# A minibinder against an Oligoflexus response regulator

A leucine on one of the target's helices sits at the centre of this site, with other nonpolar side chains around it and charged residues at the edges. The target is a response regulator from Oligoflexus, possibly a single domain of it, and the binder is a 70-residue minibinder. Nothing here rests on measurement, as all structures and outcomes are predicted.

Target sequence: MFIEKPYKIALIDDDPLILSLMNQAISRDKDVLPLAFQNPKEALVEIKNQKIRLVFLDINMPQMFGDDVLRECMKLKLGIQVYVVTGNGTMIISDRCFSLGARAILPKPLNIDDFRASVREGIDYLDRWNDHMGRSTARKPA

Starting binder sequence: MDKKKDSKPSLKEVTKKLQSLVDLVFYSNKPMSADEITAIFKKAIKNASPEDKKYLKEVFSLLLALVKDQ

Folding the sequences together gives this model.
């Protein structure tokens, strides 16, 4: 399935101030469209409805276990890339997130350069996926 | 209830002011300099608890990095 640009990115955190800053960090990138969610259940609905393939998720949310969002994204089997953002990156929590399928873990306090690099990595992955889909429909060279 | 409370603003009150600051910096016609933001940060952190200081440092480090990037 072809994923059209701009690539929608779900930013999931219960802190609207952190969401505003994350959004501002990547809002000038024409390849992406950030969508901010304070409510993880609303985020999951929109991930399905808007075919979001790139997710930045704070697992320290009081309304829902953050790994429930990660688990639900992986259940869809749509190649969704979930980057976990956490101030509590103990070995146990990191191992759990990776075993559930997290792409990477970004520690809090969030480094803007690391965040932007992770977004670029996610974009590059989707670009390669789309390029592969294009080649699959083209005549192979001899 | 009738006890006089002699306290500084709560983190909730500081957080509301920080949200207004972010809005002012990025979404209004009156952008603020890094020096102005630093002054606000120093005032906010002065009497904050260790936990609140950690949060304020996180927010202001992000905010300052973004302002300098402009």
């Amino acid at each position: 399935m072809f994923i059209e640009k701009p690539y929608k990115i779900a930013l999931i955190d219960d802190d609207p101030l952190i969401l505003s800053l994350m959004n501002q960090a990547i809002s000038r990138d024409k390849d992406v469209l950030p969508l901010a969610f304070q409510n993880p259940k609303e985020a999951l609905v929109e991930i399905k409805n808007q075919k979001i393939r790139l997710v930045f998720l704070d697992i320290n949310m009081p309304q829902m276990f953050g790994d429930d969002v990660l688990r639900e994204c992986m259940k869809l089997k749509l190649g969704i890339q979930v980057y976990v953002v956490t101030g509590n990156g103990t070995m146990i929590i990191s191992d759990r997130c990776f075993s559930l399928g997290a792409r990477a873990i970004l520690p809090k306090p969030l480094n803007i350069d690391d965040f932007r690099a992770s977004v670029r990595e996610g974009i590059d992955y989707l670009d390669r996926w789309n390029d592969h889909m294009g080649r699959s429909t083209a005549r192979k060279p001899a | 209830m009738d006890k006089k409370k002699d306290s500084k603003p709560s983190l909730k009150e500081v957080t509301k002011k920080l949200q207004s600051l972010v809005d002012l910096v990025f979404y209004s016609n009156k952008p603020m300099s890094a020096d102005e933001i630093t002054a606000i940060f120093k005032k906010a952190i002065k009497n904050a608890s260790p936990e609140d200081k950690k949060y304020l440092k996180e927010v202001f480090s992000l905010l300052l990095a973004l302002v300098k990037d402009q």

That central leucine is target L21. In the starting model, binder helix 1 lies along target L17, S20, L21 and Q24, while binder helix 3 runs from target D15 across L21 to R116. Each round edits the running best, initially the starting binder, and is compared with it.

## Around the central leucine

Is the variant with Y55R and L66W expected to keep, gain or lose binding? It is likely to lose a great deal. On helix 3, binder Y55 hydrogen-bonds to target D15, and binder L66 nestles among target L21, Q24, A25 and I112. The variant cannot be placed reliably on the target. Tryptophan may be too bulky for the leucine's space, but either edit could be responsible, and both are dropped.

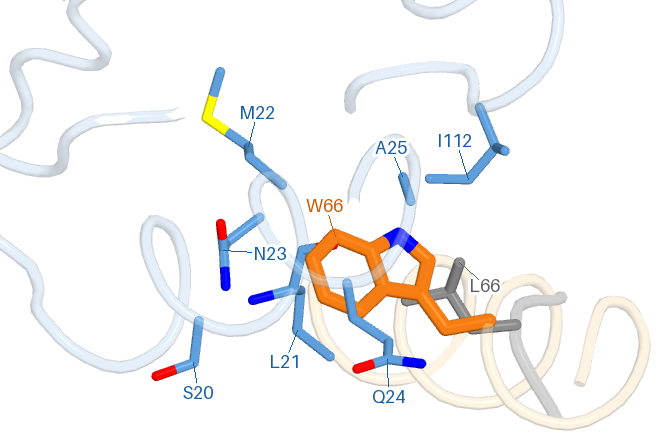
L66W is laid onto the earlier pose near target L21, Q24, A25 and I112, with the old side chain gray, the new one orange and target residues blue. Only one of the repeated predictions is pictured each time, with dashes for its possible hydrogen bonds; the text counts only contacts that most of the models share.

Would V22E with F26L hurt the binder's grip? Yes, predicted binding weakens sharply. On helix 1, binder V22 rests on target L17 and L21, and binder F26 on target Q24. No dependable binding mode emerges after the edits, so the starting design stays. Pressing a charge against leucines is a plausible cost, although the effect of F26L cannot be separated from it.

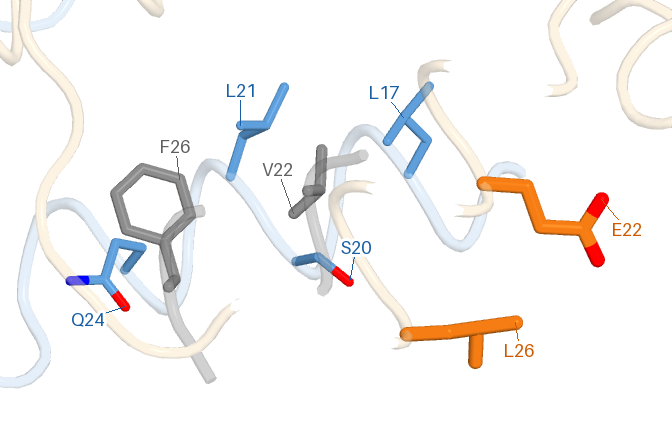
V22E and F26L are overlaid on the earlier pose beside target L17, S20, L21 and Q24.

Do Q19H and L66I damage binding? They do not; modelled binding is about the same, and the running best stays. Binder H19 still touches target L17 but lacks the glutamine's hydrogen bonds to that residue's backbone and to target S20. Binder I66 keeps target L21, Q24 and A25 while losing I112. The lost contacts therefore seem dispensable here.

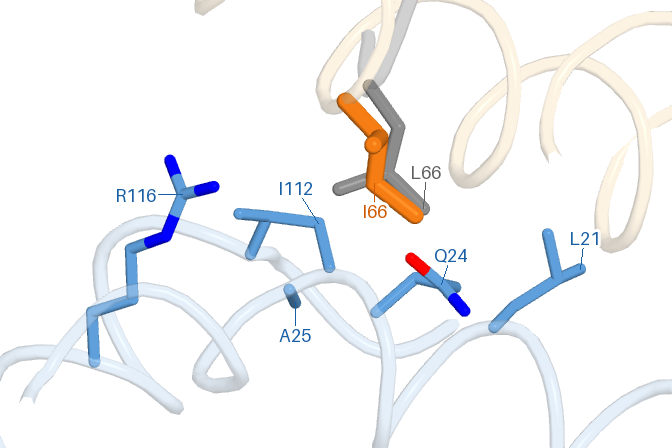
L66I is shown with target L21, Q24, A25, I112 and R116.

## Helix 3 and the target loop

What do V22A and E58Y do to affinity? They lower it in the prediction, and neither is kept. Binder E58 touches only target P109, whereas the tyrosine also reaches target I18, K108 and L110. However, binder A22 loses target L21 and only grazes L17, and binder L66 slips off target I112. The thinner nonpolar packing may outweigh whatever the ring adds.

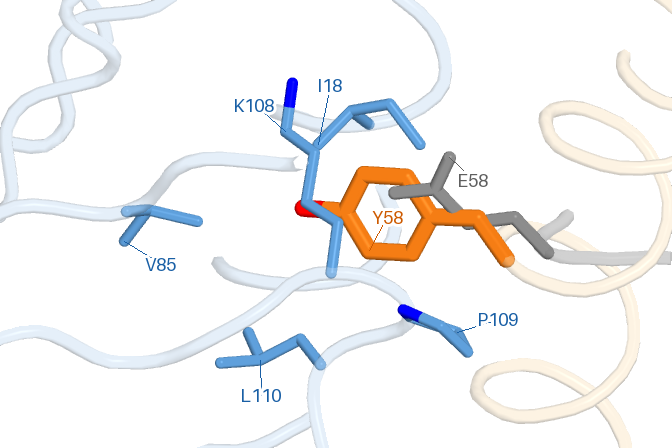
E58Y is shown with target I18, K108, P109 and L110.

Should we expect E58H with D69E to keep, gain or lose binding? A gain is likely, and this variant becomes the running best. Binder H58 extends beyond target P109 to I18, K108 and L110, as the tyrosine does, and also hydrogen-bonds to the backbone of target L110. Binder S61 gains a hydrogen bond to the same backbone, while binder E69 preserves the aspartate's salt bridge with target R116. A compact ring with polar nitrogens plausibly suits a loop with exposed backbone, though the longer acid may contribute too.

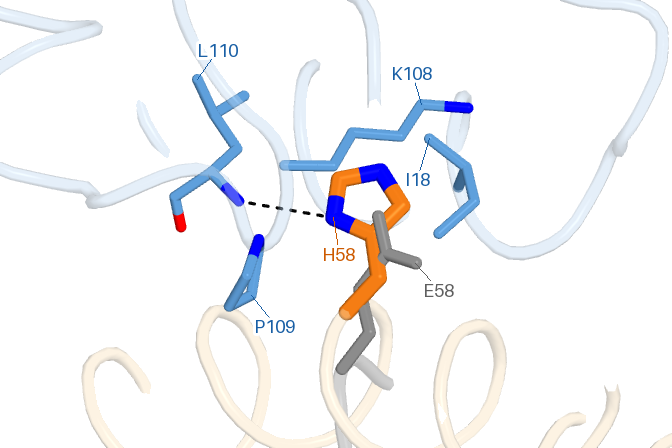
E58H appears beside target I18, K108, P109 and L110.

Would Y55F with L62E loosen the binder's hold? Yes, severely according to the prediction, so both are discarded. Phenylalanine lacks the hydroxyl that binder Y55 offers to target D15. Binder L62 sits among target L21, L110 and I112, nonpolar surroundings that would poorly repay a glutamate for shedding its water. Both explanations are inferences, since the variant has no trustworthy placement.

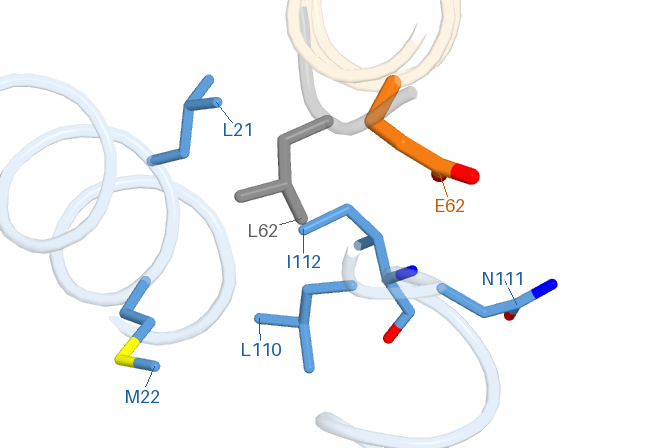
L62E is shown among target L21, M22, L110 and I112.

Is binding harmed by K57E and L63I? It is; predicted binding suffers badly, and the running best stands. Beforehand, binder K57 only brushes target P109, and binder L63 leans on target L21. Afterwards the arrangement of the complex is uncertain. Isoleucine branches close to the backbone and may fit the helix less well, and the charge reversal may matter, but these modest contacts do not explain so large a loss.

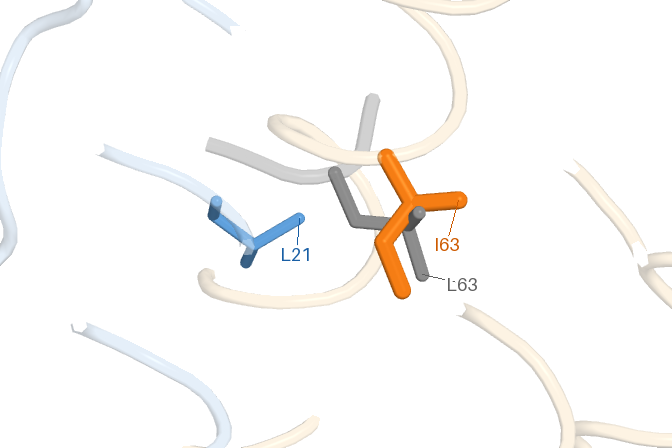
L63I is shown next to target L21.

How do L62I and L63P affect affinity? They are predicted to lower it greatly and are set aside. Both original leucines meet target L21, with binder L62 also reaching target L110 and I112, while the variant finds no convincing position. Proline lacks the backbone hydrogen that a helix uses for bonding, so it may distort helix 3. This round cannot show whether L62I alone is tolerated.

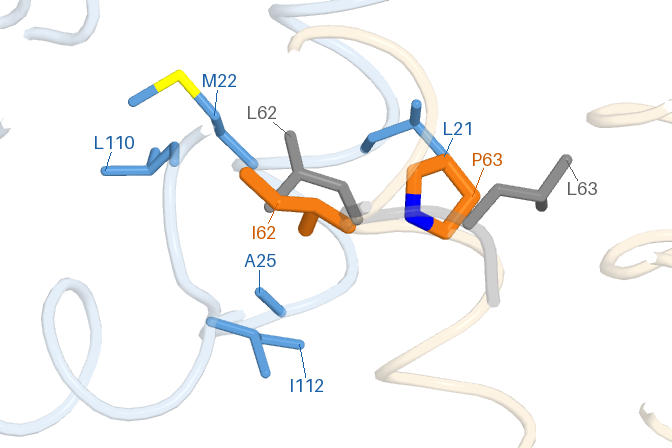
L62I and L63P are superimposed on the earlier pose near target L21, A25, L110 and I112.

## The L17 patch and the charged edges of the target

Is binding likely to be kept, gained or lost with V59A and E69K? Much of it is likely to be lost, and neither edit goes forward. Binder V59 covers target L17 and I18, which a short alanine would struggle to do. Lysine at binder position 69 replaces the acidic partner of target R116 with a like charge. Either could explain why the variant cannot be positioned with confidence.

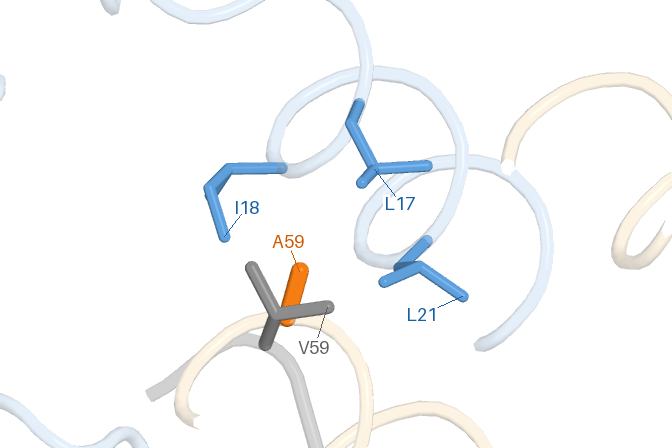
V59A is shown with target L17, I18 and L21.

Would Q19I with F26T weaken the grip? Yes, by a wide margin in the model, so the pair is dropped. Binder I19 touches target L17 just as the glutamine does. Binder T26 trades the phenylalanine's packing against target Q24 for a hydrogen bond, and binder Y27 loses its own bond to that residue. A small polar group may be a poor replacement for nonpolar surface here, though Q19I could share the blame.

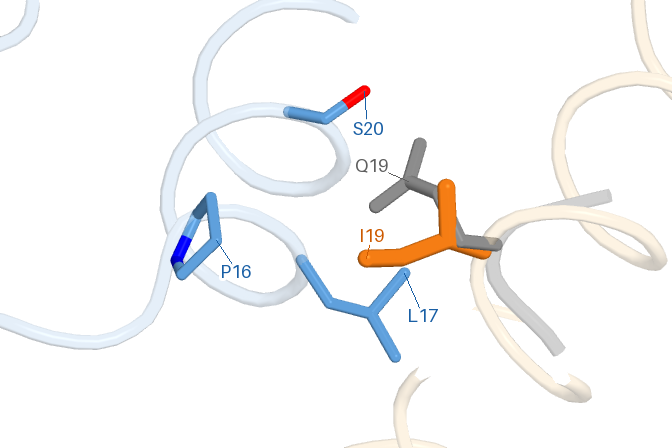
Q19I is shown with target P16, L17 and S20.

Do Q19W and Y55L impair binding? They do; computed binding falls steeply, leaving the running best unchanged. Binder Q19 lies against target L17, where tryptophan may crowd, and leucine cannot reproduce the hydrogen bond from binder Y55 to target D15. The new contacts are too uncertain to read. Every replacement of Y55 so far accompanies a large loss, but always alongside another edit.

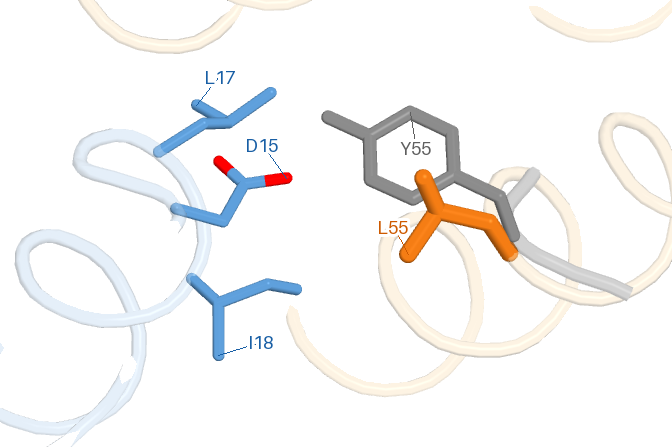
Y55L is laid over the earlier pose near target D15, L17 and I18.

What happens to affinity with V22L and E69K? It is expected to drop heavily, and neither is retained. Leucine may overfill the space that binder V22 occupies against target L17 and L21, and lysine again removes the partner of target R116. The model settles on no reliable complex. A second large loss involving E69K casts suspicion on the charge reversal without isolating it.

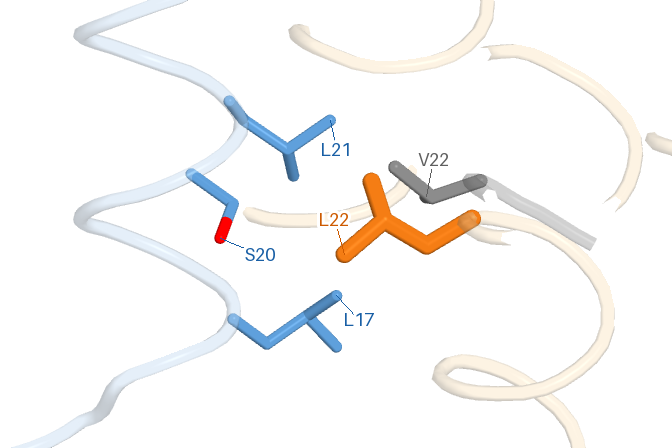
V22L appears with target L17, S20 and L21.

## Helix 1 and the rim of the site

Is the V25L and F26I variant expected to keep, gain or lose binding? It is likely to gain a great deal, and it becomes the running best. Binder I26 lies against target S20 as well as Q24, where phenylalanine meets only the latter. Binder V25 has no lasting contact, while L25 just reaches target L21. A branched nonpolar side chain at position 26 may follow the target helix more closely than a flat ring, but the credit belongs to the pair. Binder Y27 again loses its hydrogen bond to target Q24, which suggests that this bond is not essential.

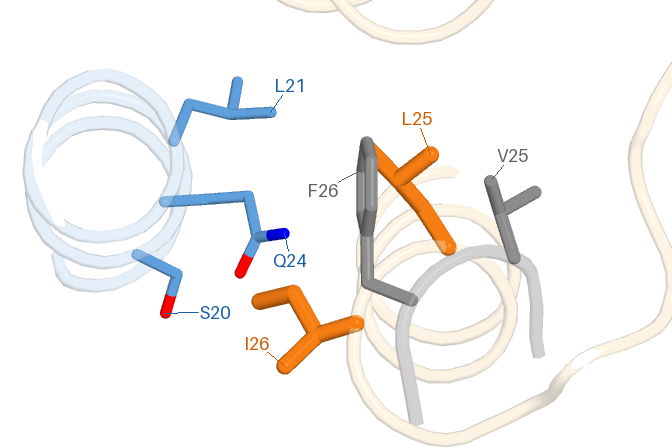
F26I and V25L are shown with target S20, L21 and Q24.

Would T15L with K57A hurt the binder's hold? Yes, it is predicted to weaken binding, and both edits are left behind. Binder position 15 goes from no steady contact to a faint touch on target L17, and binder A57 skims target P109 much as the lysine does. These contacts do not account for the loss.

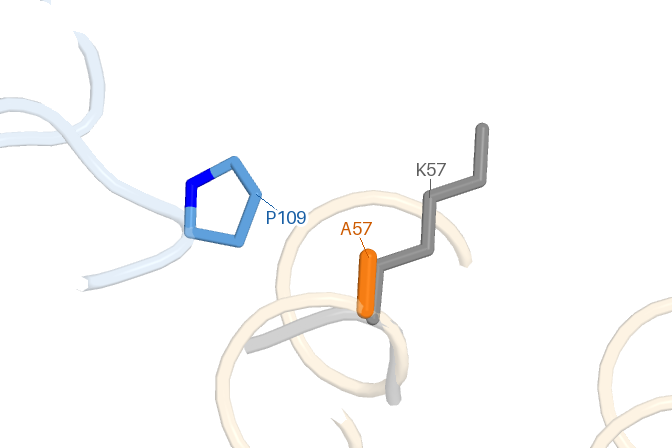
K57A is shown beside target P109.

Does binding suffer with I26T and S61L? It does, greatly in the prediction, so the running best remains. Binder T26 hydrogen-bonds to target Q24 but gives up the isoleucine's packing there and on target S20. Binder L61 touches target P109 in place of the serine's bond to the backbone of target L110. New contacts from binder T15 to target L17, and from binder Q19 and V22 to target S20, apparently do not compensate.

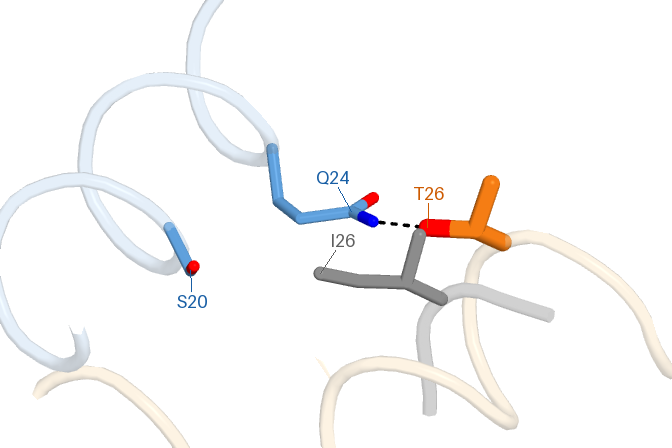
I26T is shown with target S20 and Q24.

What do M1S and V22T do to affinity? Nothing meaningful; predicted affinity holds steady, and the edits are not adopted. Binder position 1 lies in a loop and makes no regular target contact in either form. Binder T22 keeps the valine's contacts with target L17 and L21. Threonine has nearly the shape of valine, so size and shape may matter more here than strictly nonpolar character.

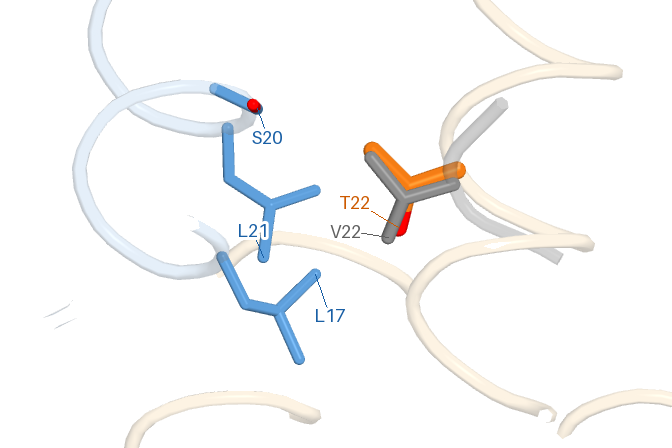
V22T is shown with target L17, S20 and L21.

Would we expect I26Y with S61L to keep, gain or lose binding? A large loss is likely, and the pair is discarded. Binder Y26 touches target Q24 but no longer S20, although binder Q19 gains a hydrogen bond to that serine. Binder L61 again exchanges the backbone bond at target L110 for contact with P109. S61L may be the common cause in both rounds that include it, but each also removes binder I26.

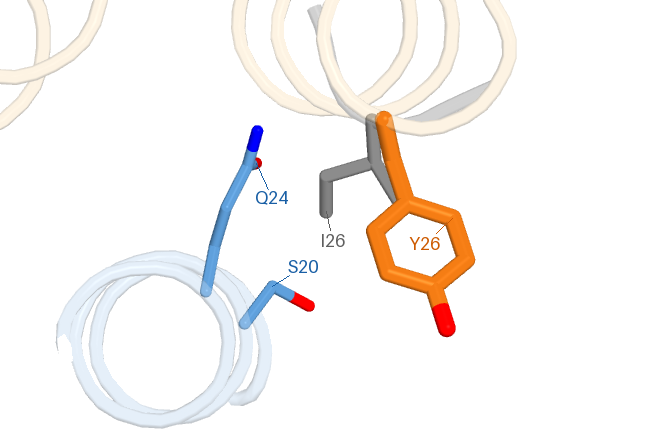
I26Y appears beside target S20 and Q24.

## The whole interface

The best design overall comes from the V25L and F26I round and also carries the earlier E58H and D69E. It is predicted to bind far better than the starting design, with a confidently modelled interface.

Final binder sequence: MDKKKDSKPSLKEVTKKLQSLVDLLIYSNKPMSADEITAIFKKAIKNASPEDKKYLKHVFSLLLALVKEQ

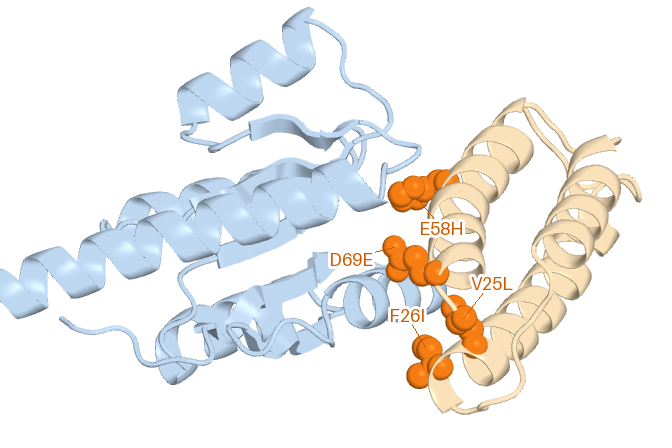
The final complex shows the target in pale blue and the binder in pale orange, with side chains that differ from the start as orange spheres.

Because the edits come in pairs, preferences at single positions remain inferences. The predictions favor a nonpolar core in which binder L18, V22, V59, L62, L63, A65 and L66 cover target L17, I18, L21 and I112. Binder position 22 suits a valine-sized side chain, including threonine, position 66 accepts isoleucine, and nearby position 19 takes glutamine or histidine. Near target S20, L21 and Q24, the favored binder pair is L25 with I26.

Around this core, the predictions favor matched polar partners on the binder: tyrosine at 55 for target D15, histidine at 58 and serine at 61 for the backbone of target L110, and an acid at 69 for target R116. They disfavor designs that put charge or much greater bulk in the core, shrink its valines to alanine, replace binder L63 with isoleucine or proline, put threonine or tyrosine at 26, or remove those polar partners.